Q: What is the starting design, and how does it sit on its target?

A: It is a nanobody against a bacterial polymerase beta nucleotidyltransferase domain-containing protein. Every structure and outcome here is a computed prediction, and none comes from an assay.

The target sequence is: MERIYEEIAKIGRRNRVQKIVLFGSRARNTNHEKSDIDIAVYGCDDFEQFQHEVEEQTWTLLQYDIIDMEQDGISEELKQEIKKDGVILYEKI

The starting nanobody is: QVQLQESGGGLVQPGGSLRLSCAASGSIASYKFLGWYRQPPGKQREWVATINRADQTQYADSVKGRFAISRDNAKNTVYLQMNDLKPEDTAVYYCNAAIRDDDSWGQGTQVTVSS

Predicted complex (target, then binder):
């Protein structure tokens, strides 16, 4: 898994995003082997391009659930989950 | 599920070249990974090469610099170019198409490298 997280971070850097946070069962360590990879991205100007690169260029058969945190309607429940359990995969310095 | 059929195997001398083809019965563009595996005589199947949807590739150390995987989505075909062949490359070569929870395999094509 750490290799896949490094791949995601590289994609975030070249897309100039502000931050990528792992959430969900993998962030809580309650996941099983085939659990989805849940990530939230902050400050992403071209979300469709970022999502495409993550899905096409990472070396895993696991599915992604990628949330654009700049969109309207992000629930307070999700924001609190990320604050409580989130693991930073990439943050722009 | 896509059906896969390999071709292009045969008998070749050490240092020679072969190009394997893998024809698919349907679209290969939806599969996340397309790959080649081989089973040497009396051994377990081993990974050889993989290509992703972005045409990035990975290779087993034993074939790096000698083998090249490629694909043609319009022809629904995957290729393995094998150069500088060695006796240890003797195996049945299998094509694979993979997506989450769904692997498709060809029947295999024999490659024999013998002096």
């Amino acid at each position: 898994m750490e290799r896949i997280y490094e791949e995601i971070a590289k994609i975030g850097r070249r897309n100039r995003v502000q931050k990528i946070v792992l959430f969900g069962s993998r962030a809580r360590n309650t996941n099983h082997e085939k659990s989805d990879i849940d990530i939230a991205v902050y400050g992403c100007d071209d979300f469709e391009q970022f999502q495409h690169e993550v899905e096409e260029q990472t070396w895993t058969l696991l599915q992604y659930d990628i949330i654009d945190m700049e969109q309207d309607g992000i629930s307070e429940e999700l924001k609190q989950e990320i604050k409580k359990d989130g693991v930073i995969l990439y943050e722009k310095i | 599920q896509v059906q896969l059929q390999e071709s292009g195997g045969g008998l070749v001398q050490p240092g020679g070249s072969l190009r394997l083809s893998c024809a698919a019965s349907g679209s290969i563009a939806s599969y996340k990974f397309l790959g080649w595996y081989r089973q040497p005589p009396g051994k377990q199947r081993e990974w050889v090469a993989t290509i992703n949807r972005a045409d990035q590739t990975q290779y087993a150390d034993s074939v790096k610099g000698r083998f090249a995987i490629s694909r043609d989505n319009a022809k629904n075909t995957v290729y393995l170019q094998m150069n500088d062949l060695k006796p240890e490359d003797t195996a049945v070569y299998y094509c694979n198409a993979a997506i989450r929870d769904d692997d498709s395999w060809g029947q295999g094509t024999q490659v024999t490298v013998s002096s």

Numbering runs sequentially along each chain, without an antibody scheme. In the binder's CDR1, Lys32 hydrogen-bonds to the backbone of target Glu55 and Thr60, while Phe33 lies against target Trp59, Thr60 and Leu61. In CDR2, Thr50, Asn52 and Gln58 also touch that tryptophan, Arg53 forms a salt bridge with target Glu56, and Ala54 and Gln56 meet target Gln57. In CDR3, Arg100 reaches target Lys34, Asp36 and Gln63, and Asp101 pairs with the same lysine. This design is the first baseline, the best so far, against which a trial is compared.

Q: Would the first trial, N52E, make the nanobody lose grip on the target?

A: Yes, its predicted grip loosens sharply. Binder Asn52 rests against target Trp59, but with glutamate there the complex cannot be modelled reliably. A negative charge is probably costly beside an aromatic ring and near target Glu56.

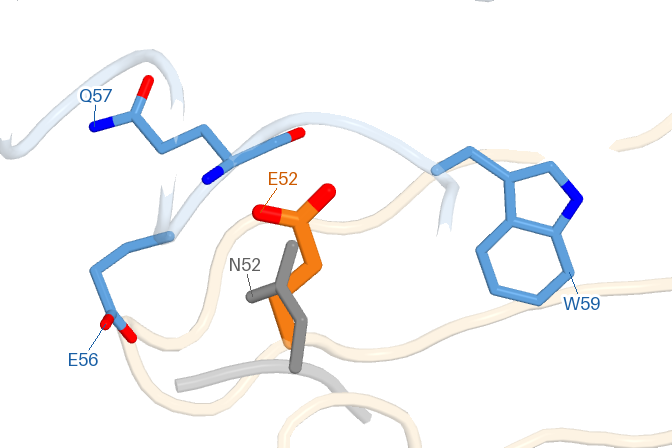
N52E is shown near target Glu56, Gln57 and Trp59, with the old side chain gray, the new one orange and target residues blue. Only one of the repeated predictions is pictured each time, with dashes for its possible hydrogen bonds; the text goes by what most predictions agree on, which may be fewer bonds.

Q: Before R100K goes on an order sheet, is it expected to hurt binding?

A: No, it is essentially neutral in the prediction, and the baseline stands. Like arginine, lysine in this CDR3 position bonds to the backbone of target Lys34 and forms a salt bridge with Asp36. It still touches target Gln63 but loses the hydrogen bond to it, which suggests that bond is dispensable.

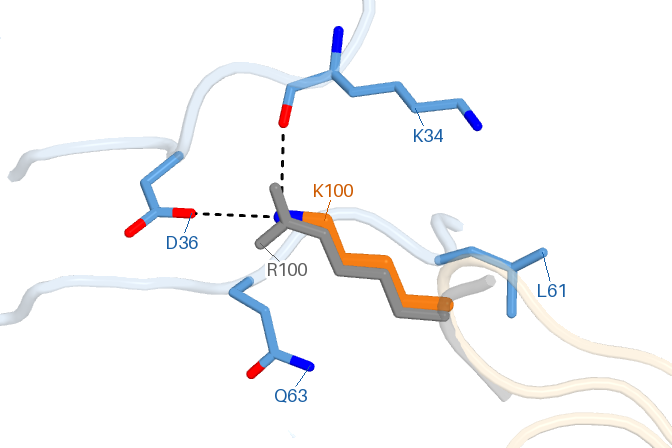
R100K is shown with target Lys34, Asp36, Leu61 and Gln63.

Q: Does K32P make a better or a worse binder?

A: A far worse one, as predicted, with no dependable placement on the target. Proline cannot donate the hydrogen bonds that binder Lys32 makes to the backbone of target Glu55 and Thr60. Its rigid ring may also distort CDR1.

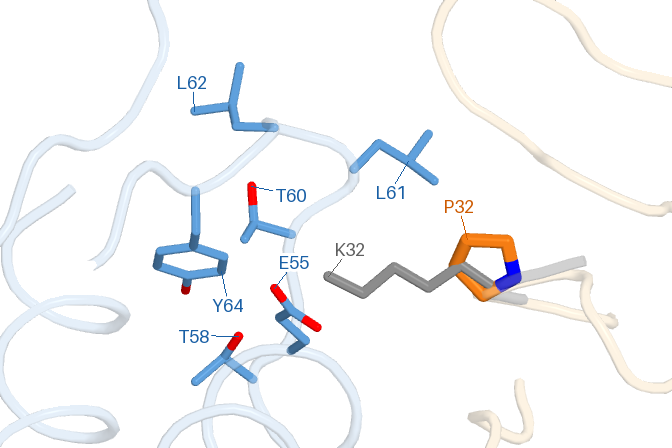
K32P is shown with target Glu55, Thr58, Thr60 and Leu61.

Q: Is Q56A/Q58W good or bad for predicted binding?

A: Very bad, and the binding position becomes uncertain. Alanine cannot keep binder Gln56's hydrogen bond to target Gln57, while tryptophan adds bulk where binder Gln58 meets target Trp59. Either could be responsible, and this trial cannot separate them.

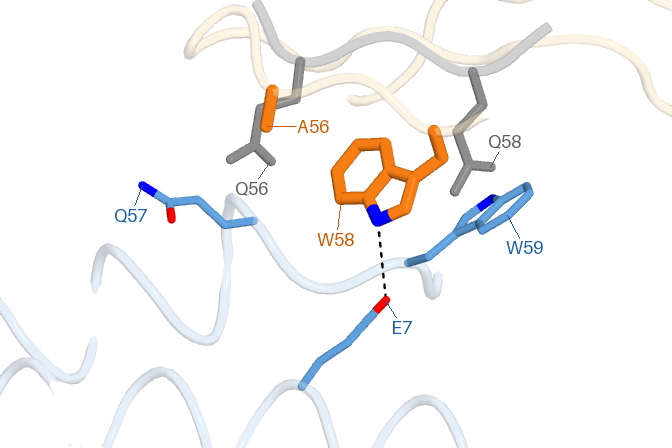
Q56A/Q58W is shown with target Glu7, Gln57 and Trp59.

Q: Is F33L/R53K a gain, a loss or a wash?

A: A predicted loss. Binder Leu33 still touches target Trp59 and Leu61 but no longer Thr60, and binder Lys53 meets target Glu56 without the salt bridge. Hydrogen bonds from binder Lys32 to target Glu55 and from binder Gln56 to target Gln57 also disappear. The shorter side chains seem to fit less well, though neither can be blamed alone.

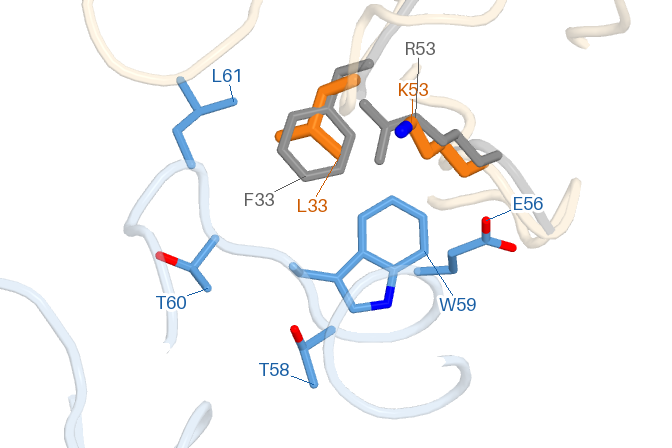
F33L/R53K is shown with target Glu56, Trp59, Thr60 and Leu61.

Q: Would A54M/A98R weaken the grip?

A: Yes, the modelled grip loosens. Binder Met54 leans on target Glu56, whereas alanine touched Gln57. In CDR3, Arg98 settles against target Leu61, which alanine only grazed. Binder Lys32 gains a bond to the backbone of target Thr58, but binder Gln56 loses its hold on target Gln57. The added bulk may shift CDR2, with each substitution's share unknown.

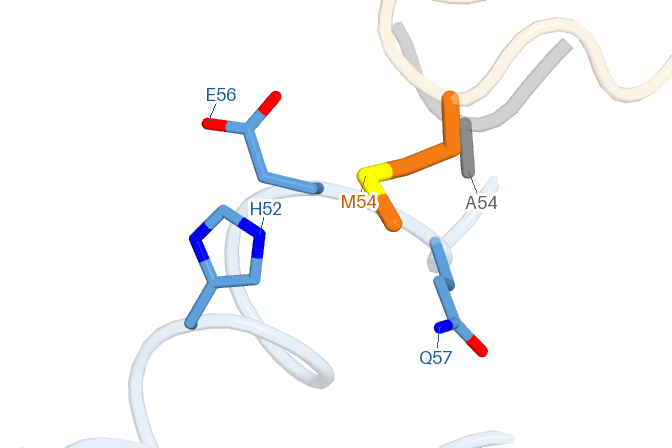
A54M is shown with target His52, Glu56 and Gln57.

Q: Before ordering F33Y, should I expect it to hurt?

A: Yes, predicted binding suffers badly, and no trustworthy complex emerges. Tyrosine adds only a hydroxyl to binder Phe33, but that ring sits against target Trp59, Thr60 and Leu61. The site probably lacks either room or a hydrogen-bond partner for a polar tip.

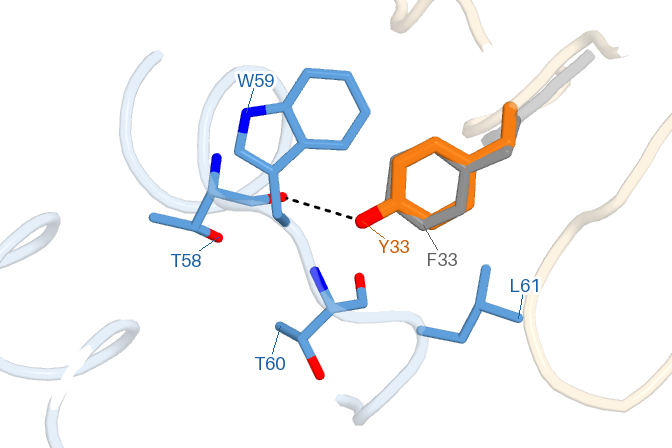
F33Y is shown with target Thr58, Trp59, Thr60 and Leu61.

Q: Does N52L give a better or a worse binder?

A: A better one in the prediction, and it becomes the baseline. Binder Leu52 keeps asparagine's contact with target Trp59 and also reaches Gln57. Binder Lys32 gains a bond to the backbone of target Thr58, and both it and binder Ala54 now touch target Glu56. Close contact fades between binder Lys32 and target Thr60, and between binder Arg53 and target Glu56, though their polar links survive. A nonpolar side chain likely suits the tryptophan better than an amide or an acid.

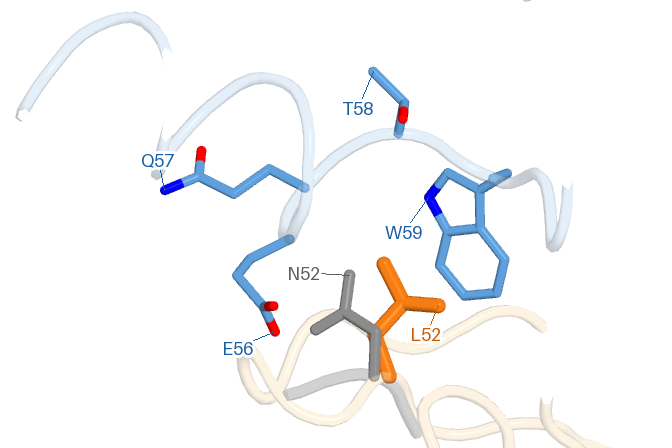
N52L is shown with target Glu56, Gln57, Thr58 and Trp59.

Q: Is Q58W on its own good or bad for binding?

A: Very bad, by the prediction. Binder Gln58 lies against target Trp59, and with a second tryptophan there the nanobody finds no convincing position. The large, rigid ring probably does not fit. It could also account for the earlier Q56A/Q58W result, leaving the effect of Q56A unknown.

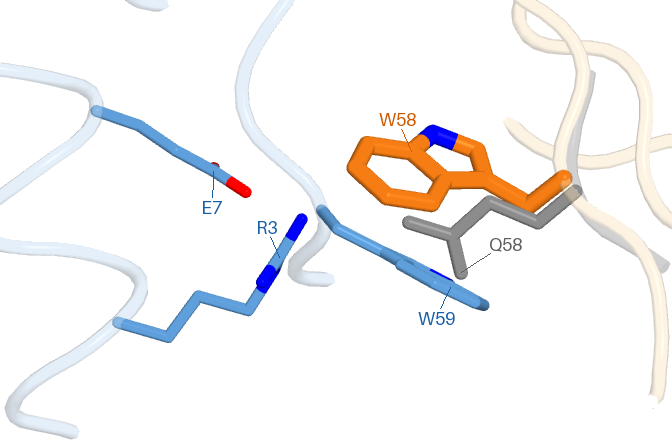
Q58W is shown with target Arg3, Glu7 and Trp59.

Q: What about A54R: gain, loss or wash?

A: A large predicted loss, with no reliable model of the complex. Binder Ala54 sits against target Glu56 and Gln57. Arginine might seem a natural partner for the glutamate, but the space is probably too tight, which would also fit the loss with the variant carrying methionine here.

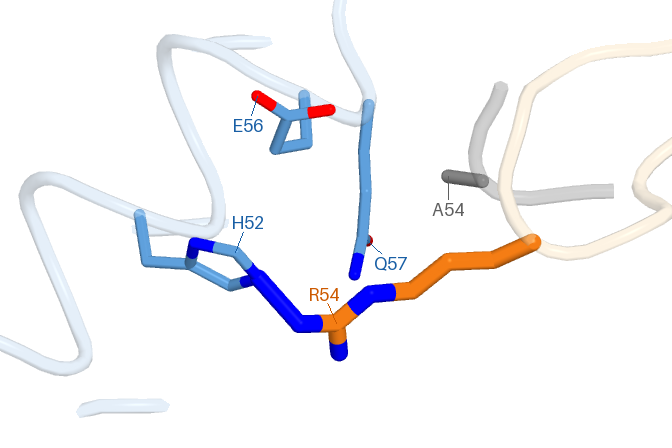
A54R is shown with target His52, Glu56 and Gln57.

Q: Would an L52G variant lose grip?

A: Yes, its computed grip is far looser. Glycine hardly reaches target Trp59 and gives up leucine's contact with Gln57. Binder Arg53 regains close contact with target Glu56, but binder Ala54 loses it, and binder Gln56 loses a hydrogen bond it makes to target Trp59 in the baseline. Removing the side chain likely leaves a gap and a floppier CDR2.

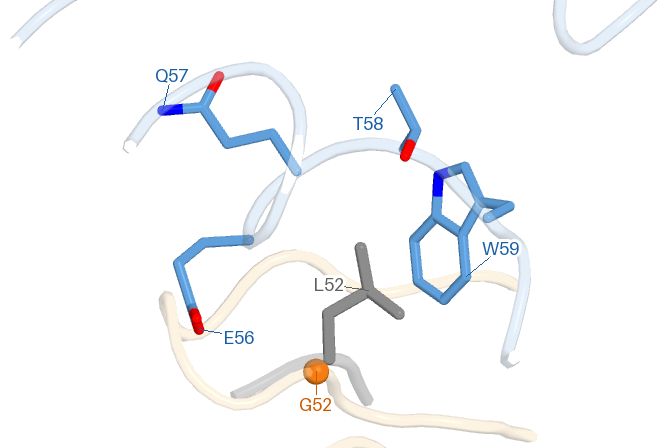
L52G is shown with target Glu56, Gln57, Thr58 and Trp59.

Q: If I ordered Q58K/I99S, would binding be expected to suffer?

A: No, the pair is predicted to help, and both substitutions join the baseline. Binder Lys58 lies against target Trp59 as glutamine did, and Ser99 in CDR3, like isoleucine, only brushes target Leu61. The salt bridge from binder Asp101 to target Lys34 is lost. These contacts do not explain the gain. A flexible, positive side chain may suit the aromatic ring, but neither substitution is isolated.

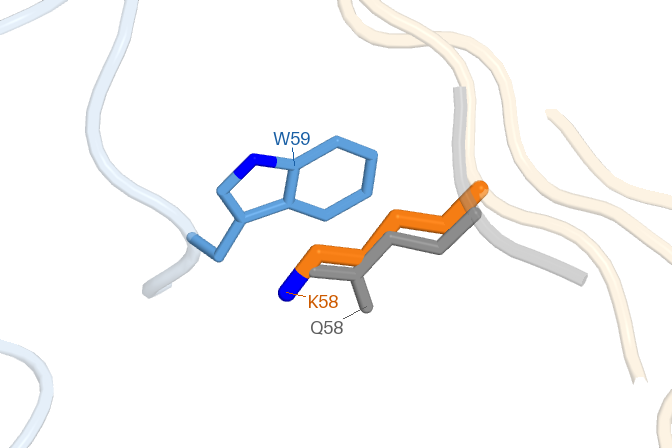
Q58K is shown with target Trp59.

Q: Is the binder better or worse with L52I?

A: Neither; predicted binding stays comparable, and leucine remains. Binder Ile52 touches the same target residues, Gln57 and Trp59. Binder Ala54 picks up contact with target Gln57 and binder Gln56 with Trp59, while binder Arg100 loses its bond to the backbone of target Lys34. Nonpolar bulk of this size appears to matter more than its branching.

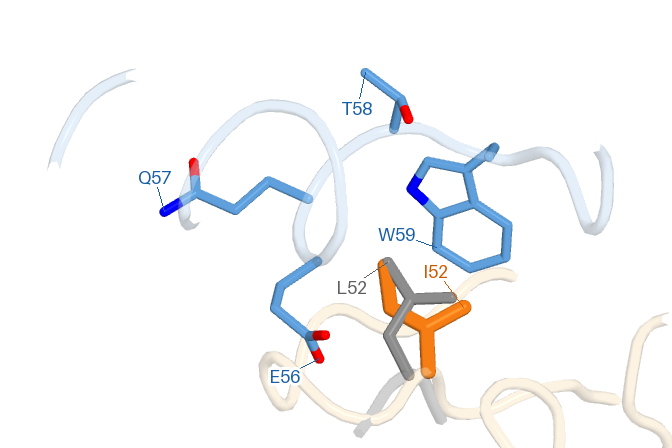
L52I is shown with target Glu56, Gln57, Thr58 and Trp59.

Q: Is R53K/T57V good or bad for binding?

A: Very bad, in the prediction. Yet binder Lys53 keeps the salt bridge to target Glu56 and adds close contact with it, while binder Val57, like threonine, only skims target Trp59. The contacts do not account for the drop. Both variants with Lys53 fare worse, but each carries another substitution.

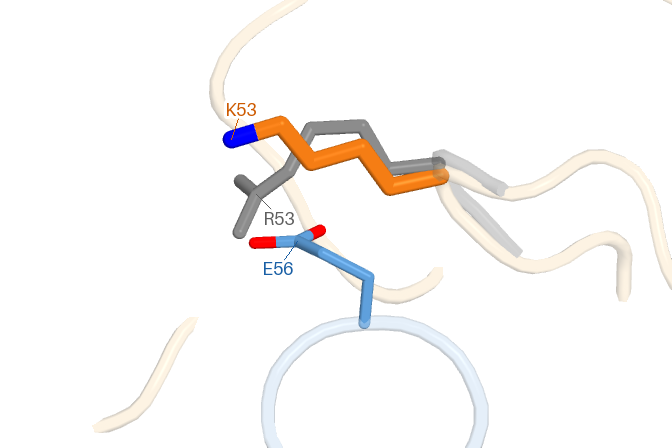
R53K is shown with target Glu56.

Q: Does T50E/R100H come out as a gain, a loss or a wash?

A: A large computed loss. Binder His100 still touches target Gln63 but loses the hydrogen bonds to it and to the Lys34 backbone, along with the salt bridge to Asp36. Binder Glu50 meets target Trp59 as threonine did, and binder Gln56 gains contact with that ring. Histidine, shorter and mostly uncharged, probably cannot do what arginine or lysine does, but an acid beside the tryptophan may cost as well.

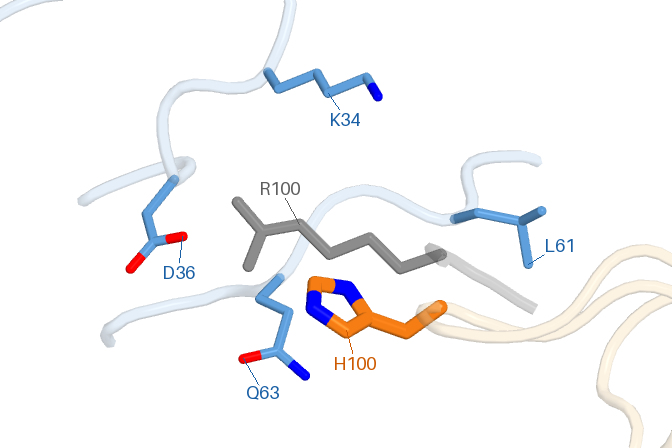
R100H is shown with target Lys34, Asp36, Leu61 and Gln63.

Q: Would R53Y/T57W loosen the nanobody's grip?

A: Yes, the predicted grip weakens greatly, and the docking becomes unreliable. Tyrosine cannot replace binder Arg53's salt bridge to target Glu56, and tryptophan puts a large ring where binder Thr57 scarcely met target Trp59. Lost charge, crowding or both could be the cause.

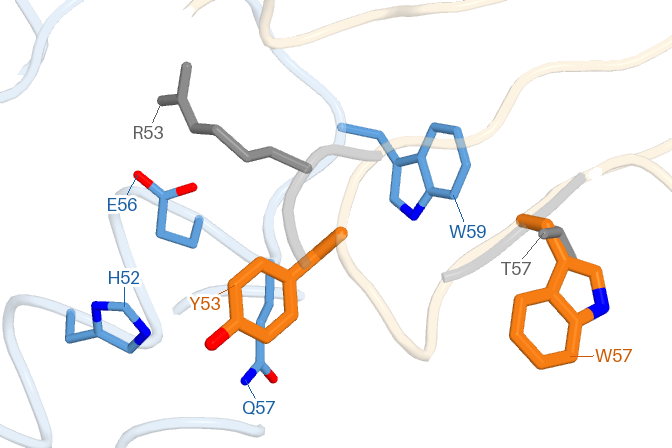
R53Y/T57W, laid onto the baseline's pose, is shown with target His52, Glu56, Gln57 and Trp59.

Q: Before L34S/Q56L goes on an order sheet, is it expected to hurt?

A: No, it helps predicted binding, and the pair enters the baseline. Binder Leu56 gives up glutamine's hydrogen bonds to target Gln57 and Trp59 and instead nestles against both residues. Binder position 34, in CDR1, has no lasting target contact as leucine or serine. More nonpolar cover for the tryptophan is a plausible explanation, though an indirect effect of Ser34 cannot be excluded.

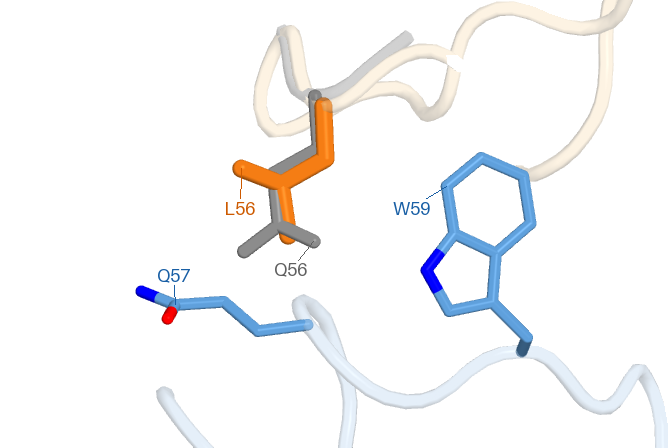
Q56L is shown with target Gln57 and Trp59.

Q: Which design is best overall?

A: The one carrying L34S/N52L/Q56L/Q58K/I99S. It is predicted to bind far better than the start, and its interface is modelled with confidence.

Its sequence is: QVQLQESGGGLVQPGGSLRLSCAASGSIASYKFSGWYRQPPGKQREWVATILRADLTKYADSVKGRFAISRDNAKNTVYLQMNDLKPEDTAVYYCNAASRDDDSWGQGTQVTVSS

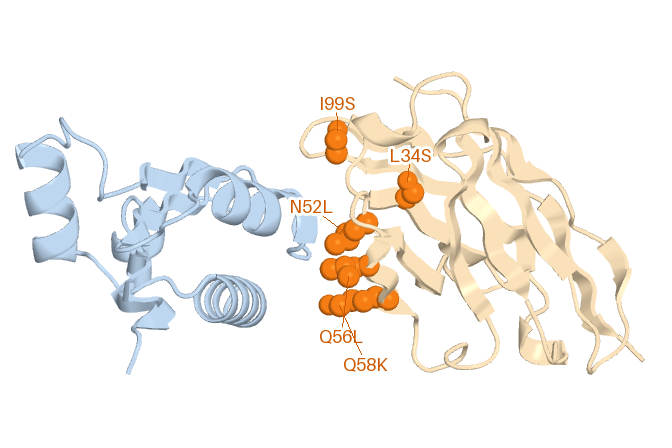
The whole final complex is shown with the target pale blue, the binder pale orange and side chains that differ from the start as orange spheres.

Q: What does this target want from a binder?

A: The predictions favor a snug, largely nonpolar surround for target Trp59. On the binder, that means phenylalanine at 33 and leucine or isoleucine at 52. Thr50, Leu56 and Lys58 complete the surround, though the last two each arrived with another substitution.

Around that core, they favor long, positive binder side chains: Lys32 for the backbone of target Glu55, Thr58 and Thr60, Arg53 for target Glu56, and arginine or lysine at 100 for target Asp36 and the Lys34 backbone. Binder position 54 seems best kept small.

They disfavor proline at binder position 32, tyrosine at 33, glutamate or glycine at 52, arginine at 54 and tryptophan at 58. Replacing binder Thr50, Arg53 or Thr57, or putting histidine at 100, also looks risky, although that evidence comes only from paired substitutions.